Fitting an antibody to a charged helical surface

How do you grip a surface that is comfortable in water? Our target was a DUF4129 domain-containing protein from Amycolatopsis, and the site combined helices crowded with glutamate and arginine, scattered leucines, and a loop bearing tryptophan, valine and proline. A binder has to cover the greasy groups while compensating any charge it strips of water.

The target sequence was: MAYVAVCAGPLVGFWLASKLPRLADALVDHYRSRRPVPEGPPIERIAADLRRVRLALERIPPRAPALRRRATEQAYDALLAQACRAVGEPQWLDTVPEGLEHEAERLRVEESLHRCGILR

The starting antibody Fv was: VH: QVQLQETGGGLVQPGASMKLSCKASGFTFTNYYLYWVRQRPGQGLEWVAWIGVRFGKTDYNDKVKGRATITRDTSSNTAYLQMSSLTSEDTAVYYCARRASERSYWGQGTTVTVSS VL: DIVLTQTPLTLPVSPGQRATISCRASQSVSAPHYSFLQWYQQKPGQPPKLLVYWGSKLASGVPARFSGSGSGTDFTLTIHPVEPEDFATYFCQQSLGDTLTFGGGTKLEIK

The two are predicted to dock like this:
Amino acid sequence: MAYVAVCAGPLVGFWLASKLPRLADALVDHYRSRRPVPEGPPIERIAADLRRVRLALERIPPRAPALRRRATEQAYDALLAQACRAVGEPQWLDTVPEGLEHEAERLRVEESLHRCGILR
Amino acid sequence: QVQLQETGGGLVQPGASMKLSCKASGFTFTNYYLYWVRQRPGQGLEWVAWIGVRFGKTDYNDKVKGRATITRDTSSNTAYLQMSSLTSEDTAVYYCARRASERSYWGQGTTVTVSS
Amino acid sequence: DIVLTQTPLTLPVSPGQRATISCRASQSVSAPHYSFLQWYQQKPGQPPKLLVYWGSKLASGVPARFSGSGSGTDFTLTIHPVEPEDFATYFCQQSLGDTLTFGGGTKLEIK
């Protein structure tokens, strides 16, 4: 298992402190070290799909129907979750209710995957 | 470090419009959402609007829906709040804020006074 | 909208004592692993400062004398022991869904 070297600093502190209940941290560390779980497509394919769907989200006109934006966001979130499963990173996009905190979790997951080299 | 600076406050007449600016620095602007919160003199805090910077998704307090517009310009790292049809009820200090879960960053606020 | 009701409106305490501030939501602000309820401190002429997020988690740099508890609709901020710098107004805030609402505030005053 290759760890990306994580520089000491505010970004690491924010990420580690902000999202995980303390009890879950111990369980996640245990499973991360013991369970390679590459399910579904190769990570390179997931990363390519993420880039494509992110571009599609950026190109949705501000006046487009809300259903189109929501459907594209759901596809993006599914890909984010899939990437997290492939690299063993935690995510709660499927449990945080739609709204402001869901938007915040999406951003946290994007930052996590960026640090893993999956998103730019 | 992380800084948010509001500008655009001042004295305005009833029925006029205003446009407030929130200049962001010290963080990757597109990785966060920003929100506006106002505080009337001697009163509590009231959320006005938020914007997700990356994709431009917005929402508004029902009290300002229809006369408020929140936007952003990623080239200048600036968010804007525009409101029309101002009344004395809109007199407040307007704060721009960014929140990560464990931290919250607020500007110093800009005061809007709507005189009758 | 989710209405947050804070009690008391004013809380006189002496330094060294325990202060307990309550926030009641008109509907649950909790999900299975999180409560979307924050606590802020505000001193005159300053913006609010985050103390507690997600019901019980202490924000960066906040002293351990602050603690949050509760779930569902009933939440509490506890300050023990109260220090002289803690005299301020405290607001609860919810972030469930698309909206943010704040409680009316509790002013912590020197007794």

Numbering runs sequentially along each chain, not by an antibody convention. Every structure and outcome here was predicted by a model, so take them as plausible guesses, not measurements. The starting antibody had no reliable placement on the target. Each mutant was compared with the parent, meaning the best design up to that point.

1. Heavy-chain S101R/light-chain L100R was disfavored by the calculation. It put a long, positive side chain into each CDR3 loop. Arginine can pair with glutamate, but this target has many arginines of its own. With neither design settling into a pose, no contact explained the loss.

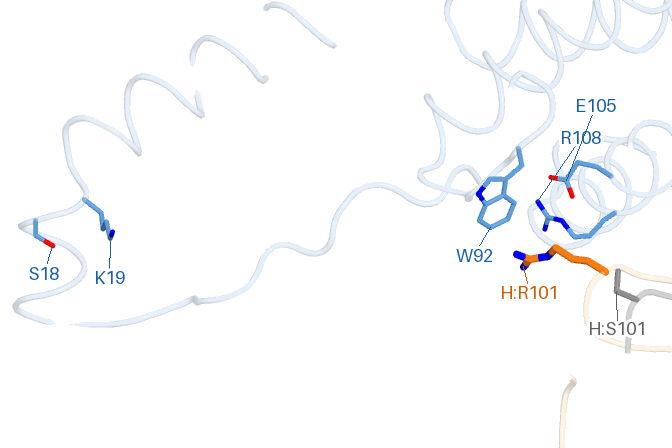
Heavy-chain S101R is shown with target Trp92, Glu105 and Arg108, with the old side chain gray, the new one orange and target residues blue. Only one of the repeated predictions is pictured each time, with dashes for its possible hydrogen bonds; a bond that most other predictions lack is treated as absent in the text.

2. Heavy-chain Y105I/light-chain Q38K was less likely to bind, by the model. An aromatic ring and its hydroxyl left CDR-H3, and a neutral amide in CDR-L1 became a positive charge. The placement stayed uncertain, and so did the cause.

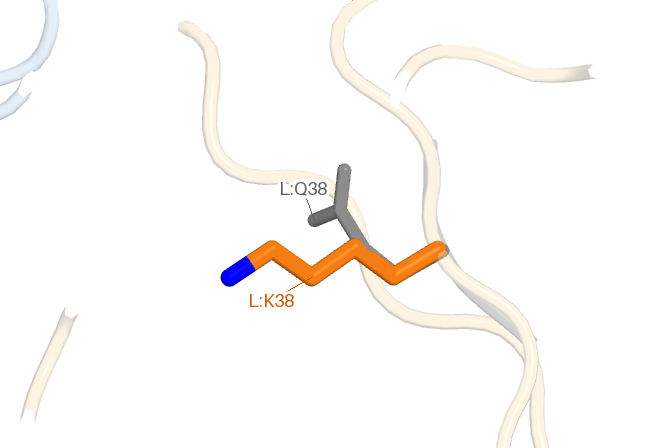
Light-chain Q38K is shown with the old binder laid onto the new pose and no target residue close enough to draw.

3. Heavy-chain F55M/light-chain D98N made no real difference to the calculation. CDR-H2 traded a ring for a flexible hydrophobic chain and CDR-L3 lost a negative charge, without a trustworthy pose emerging. The starting design remained the parent.

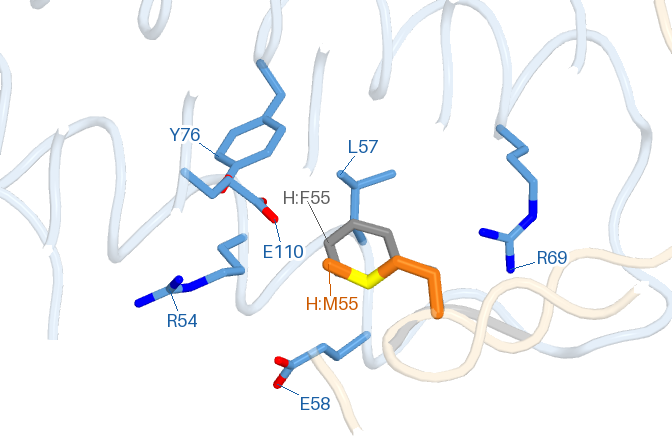
Heavy-chain F55M is shown with target Leu57, Glu58, Arg69 and Tyr76.

4. The calculation disfavored heavy-chain S101Y/light-chain S95D. Two small CDR3 serines gave way to a bulky ring and an acid. Again there were no dependable contacts to interpret.

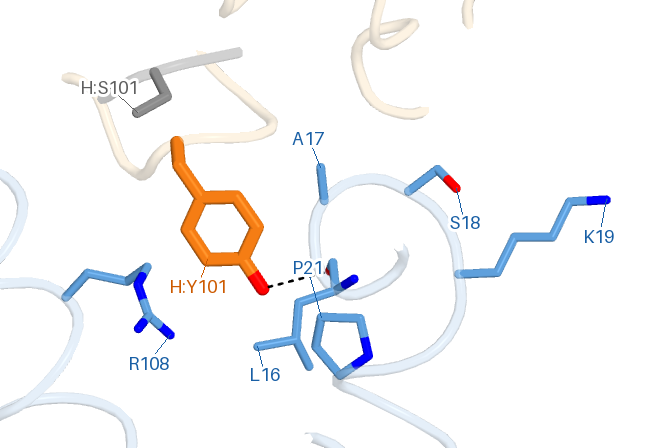
Heavy-chain S101Y is shown with target Leu16, Lys19, Pro21 and Arg108.

5. Heavy-chain S101T/light-chain Y34H was favored by the calculation and became the parent. Now we had a defined interface. Heavy-chain Thr101, in CDR-H3, hydrogen-bonded to the backbone of target Ala104 and Glu105 and to the Glu105 side chain, and lay against Arg108. Light-chain His34, in CDR-L1, rested on target Trp92, Thr95 and Val96 and hydrogen-bonded to Thr95. Both residues combine a compact packing surface with a polar group, which plausibly suited this mixed site, but their contributions could not be separated.

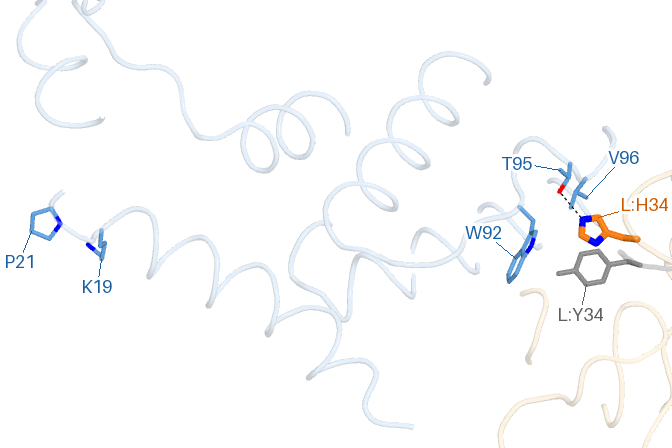
Light-chain Y34H is shown with target Trp92, Thr95 and Val96.

6. Light-chain W54L/S95N was far less likely to bind, by the model. In the parent, light-chain Trp54 of CDR-L2 covered target Trp92, Val96 and Glu101, and both it and light-chain Ser95 hydrogen-bonded to that glutamate. Leucine has no donor in its side chain, and asparagine holds its donor farther out than serine. The pose became unreliable, perhaps because the acid's partners were disturbed.

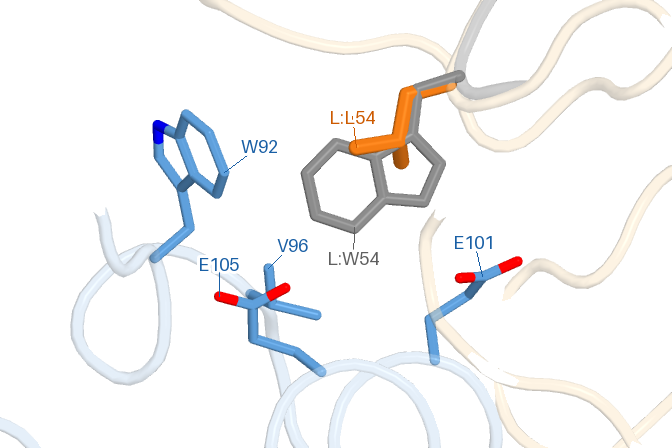
Light-chain W54L is shown with target Trp92, Val96 and Glu101, the mutant laid onto the parent's pose.

7. Light-chain H34Y/S95D was strongly disfavored by the calculation. It removed the histidine that had met the target loop at Trp92, Thr95 and Val96, and put an acid where serine had bonded to target Glu101. The model could no longer place the antibody with confidence. Repulsion between the acids was a reasonable suspect, consistent with mutant 4, though the returning tyrosine could also have mattered.

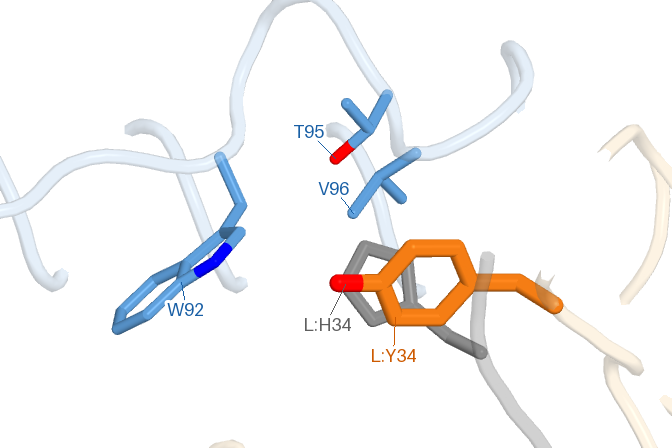
Light-chain H34Y is shown with target Trp92, Thr95 and Val96.

8. By the model, heavy-chain F55L/light-chain A31L was less likely to bind. Heavy-chain Phe55 had leaned on target Leu57, and light-chain Ala31 of CDR-L1 on target Pro97. Both positions stayed hydrophobic, yet the pose lost definition. Shape may have mattered, with a flat ring removed in one place and bulk added in the other.

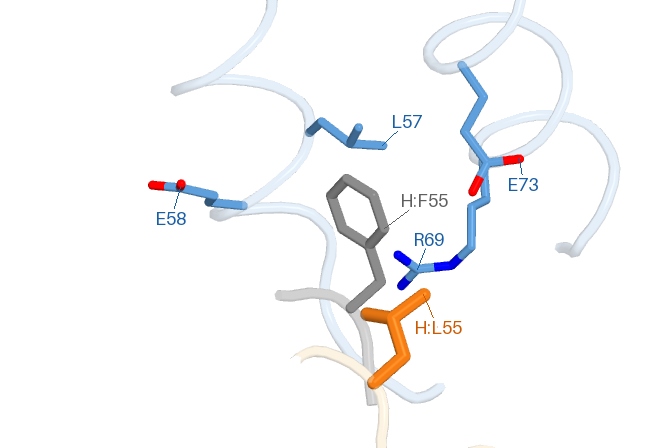
Heavy-chain F55L is shown with target Leu57, Glu58, Arg69 and Glu73.

9. Heavy-chain T101Y/light-chain H33D left the predicted chance of binding about level. The tyrosine kept hydrogen bonds to target Glu105 and lay against Ala104 and Arg108, while the new CDR-L1 aspartate only grazed target Thr95, where histidine had packed. The antibody shifted: heavy-chain Phe55 reached target Arg54 and Tyr76, and light-chain Trp54 left target Trp92. So heavy-chain position 101 could accommodate a ring in this setting, but the parent was kept.

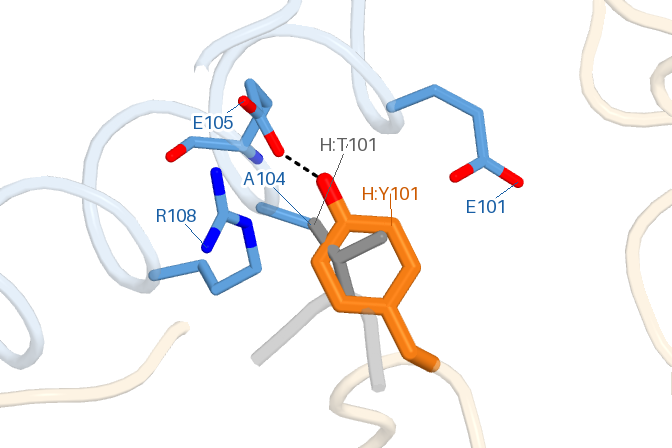
Heavy-chain T101Y is shown with target Ala104, Glu105 and Arg108.

10. The calculation neither favored nor disfavored heavy-chain R98Y/R103N. In CDR-H3, Arg98 had formed a salt bridge with target Glu111, whereas Arg103 sat near the like charge of target Arg115. Neither replacement made a lasting contact, so losing an attraction may have offset relieving a repulsion. The pose also moved, costing light-chain His34 its bond to target Thr95. Neither change was carried forward.

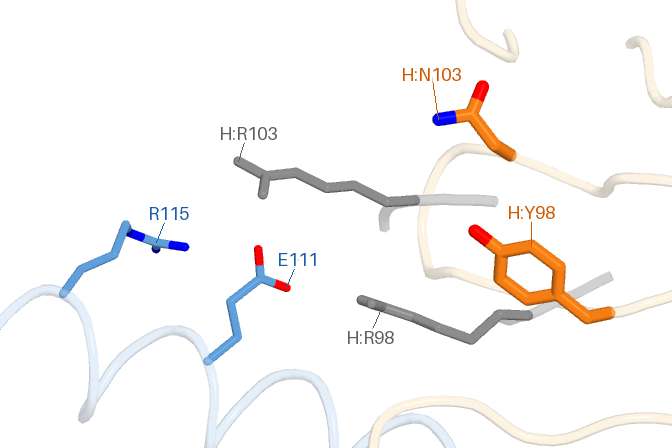
Heavy-chain R98Y/R103N is shown with target Glu111 and Arg115.

11. Heavy-chain Y33R/T101S was much less likely to bind, by the model. Heavy-chain Tyr33, in CDR-H1, had spread over target Leu100, Glu103, Ala104 and Leu107, a largely nonpolar patch that would probably suit arginine poorly. Serine kept the hydroxyl that threonine had offered near target Glu105, but lacked its methyl group. Either change might explain why no convincing pose survived.

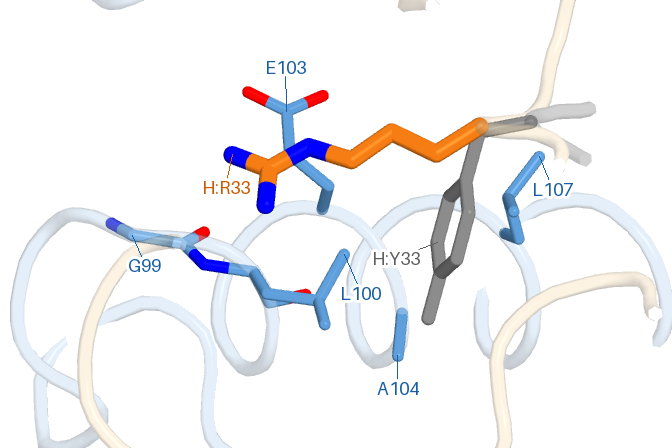
Heavy-chain Y33R is shown with target Leu100, Glu103, Ala104 and Leu107, the mutant laid onto the parent's pose.

12. The calculation heavily disfavored heavy-chain R103G/light-chain D98L. The heavy-chain arginine had been near target Arg115, and the light-chain aspartate had merely brushed target Gly99 and Leu100. Those contacts did not explain the collapse of the pose. Glycine might have loosened CDR-H3, or leucine might have disturbed CDR-L3.

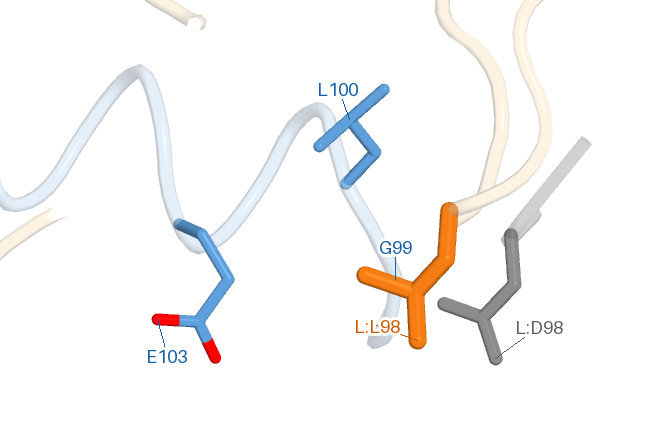
Light-chain D98L is shown with target Gly99, Leu100 and Glu103, the mutant laid onto the parent's pose.

13. Heavy-chain E102Y/R103F was also far less likely to bind, by the model. Heavy-chain Glu102 had lain against target Arg108, an opposite charge, and heavy-chain Arg103 near target Arg115. With two neighboring rings in CDR-H3, the placement became doubtful. Since asparagine at 103 had been tolerated in mutant 10, the added bulk or the missing acid seemed a likelier cause than simply losing arginine.

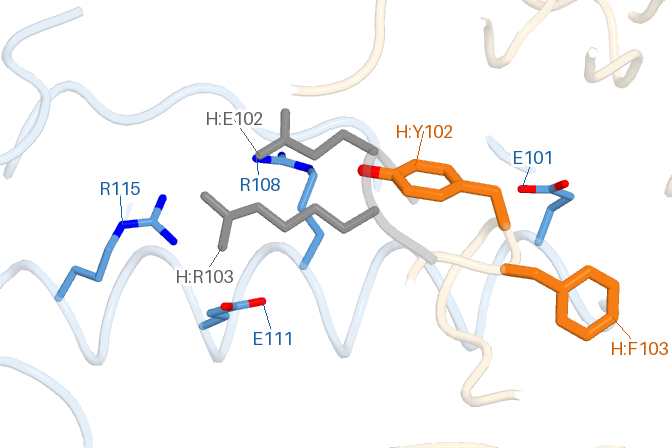
Heavy-chain E102Y/R103F is shown with target Arg108, Glu111 and Arg115, the mutant laid onto the parent's pose.

14. Heavy-chain N31E/A100T was strongly favored by the calculation and became the parent. In CDR-H3, alanine had touched only target Arg108, while the larger, branched threonine reached Leu107 too. In CDR-H1, asparagine had skimmed target Arg54 and Leu107, and glutamate only skimmed target Glu103. Elsewhere, heavy-chain Arg54 exchanged its salt bridge with target Glu110 for hydrogen bonds to the backbone of target Glu58 and Ile60. Heavy-chain Thr101 stopped packing on target Arg108 but gained a backbone-to-backbone bond with Ala104. The gain may have come from this wider reseating, and neither change was tested alone.

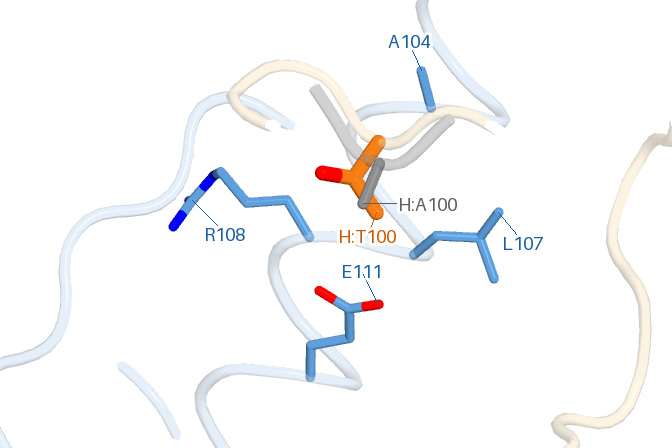
Heavy-chain A100T is shown with target Ala104, Leu107, Arg108 and Glu111.

15. Heavy-chain E31S/Y33F was disfavored by the calculation. Locally it looked attractive: serine hydrogen-bonded to target Glu110, and phenylalanine added target Leu107 to the tyrosine's contacts with Leu100 and Glu103. But heavy-chain Tyr35 lost target Leu100, and heavy-chain Arg54 abandoned its backbone bonds, returning to target Glu110 and pressing against the target's own Arg54. Those costs presumably outweighed the local gains.

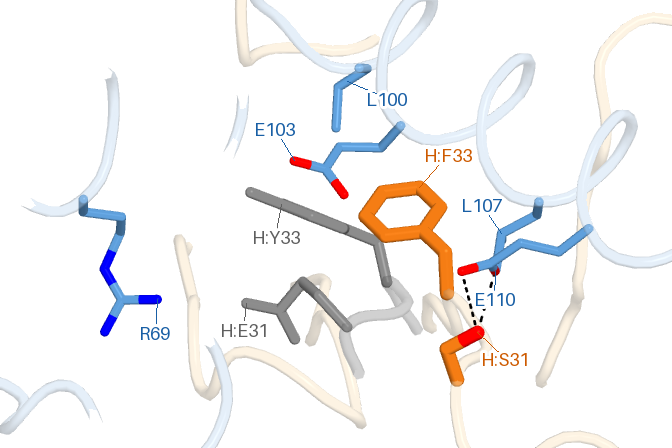
Heavy-chain E31S/Y33F is shown with target Leu100, Glu103, Leu107 and Glu110.

The best design was mutant 14, carrying heavy-chain N31E/A100T/S101T and light-chain Y34H. By the model it was far more likely to bind than the start, although confidence in its interface was only moderate.

Its sequence was: VH: QVQLQETGGGLVQPGASMKLSCKASGFTFTEYYLYWVRQRPGQGLEWVAWIGVRFGKTDYNDKVKGRATITRDTSSNTAYLQMSSLTSEDTAVYYCARRTTERSYWGQGTTVTVSS VL: DIVLTQTPLTLPVSPGQRATISCRASQSVSAPHHSFLQWYQQKPGQPPKLLVYWGSKLASGVPARFSGSGSGTDFTLTIHPVEPEDFATYFCQQSLGDTLTFGGGTKLEIK

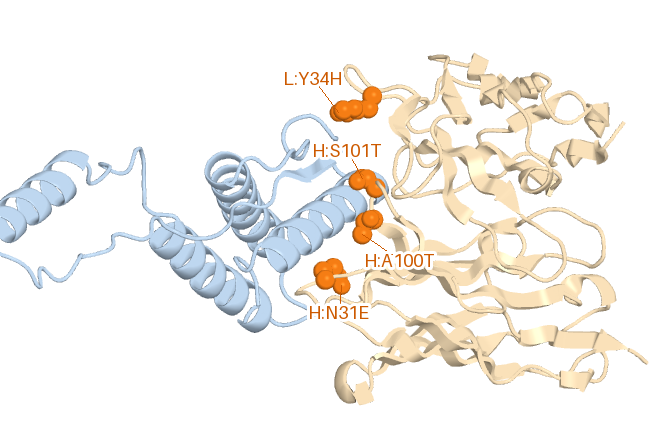
The final complex is shown with the target pale blue, the binder pale orange and the side chains that differ from the start as orange spheres.

So what did this target want? Bearing in mind that the changes came in pairs, the predictions favored compact threonines at heavy-chain 100 and 101 against the target helix from Ala104 to Arg108, with hydrogen bonding to Glu105, though tyrosine was tolerated at 101. They favored aromatic cover for target Leu100, from heavy-chain Tyr33, Tyr35 and Trp50, and rings against the target loop from Trp92 to Pro97, from light-chain His34, Phe36 and Trp54.

In the preferred model, target Glu101 was surrounded by hydrogen-bond partners, light-chain Gln38, Trp54 and Ser95, and formed a salt bridge with heavy-chain Arg99. With glutamate at heavy-chain 31, heavy-chain Arg54 held the target backbone at Glu58 and Ile60, while heavy-chain Phe55 lay on target Ile60 and Arg69.

The predictions argued against stripping donors from target Glu101 or placing an acid beside it, against arginine over the leucine patch, and against paired rings at heavy-chain 102 and 103. Overall, they favored modest side chains that both packed and hydrogen-bonded, provided the neighboring loops kept their hold.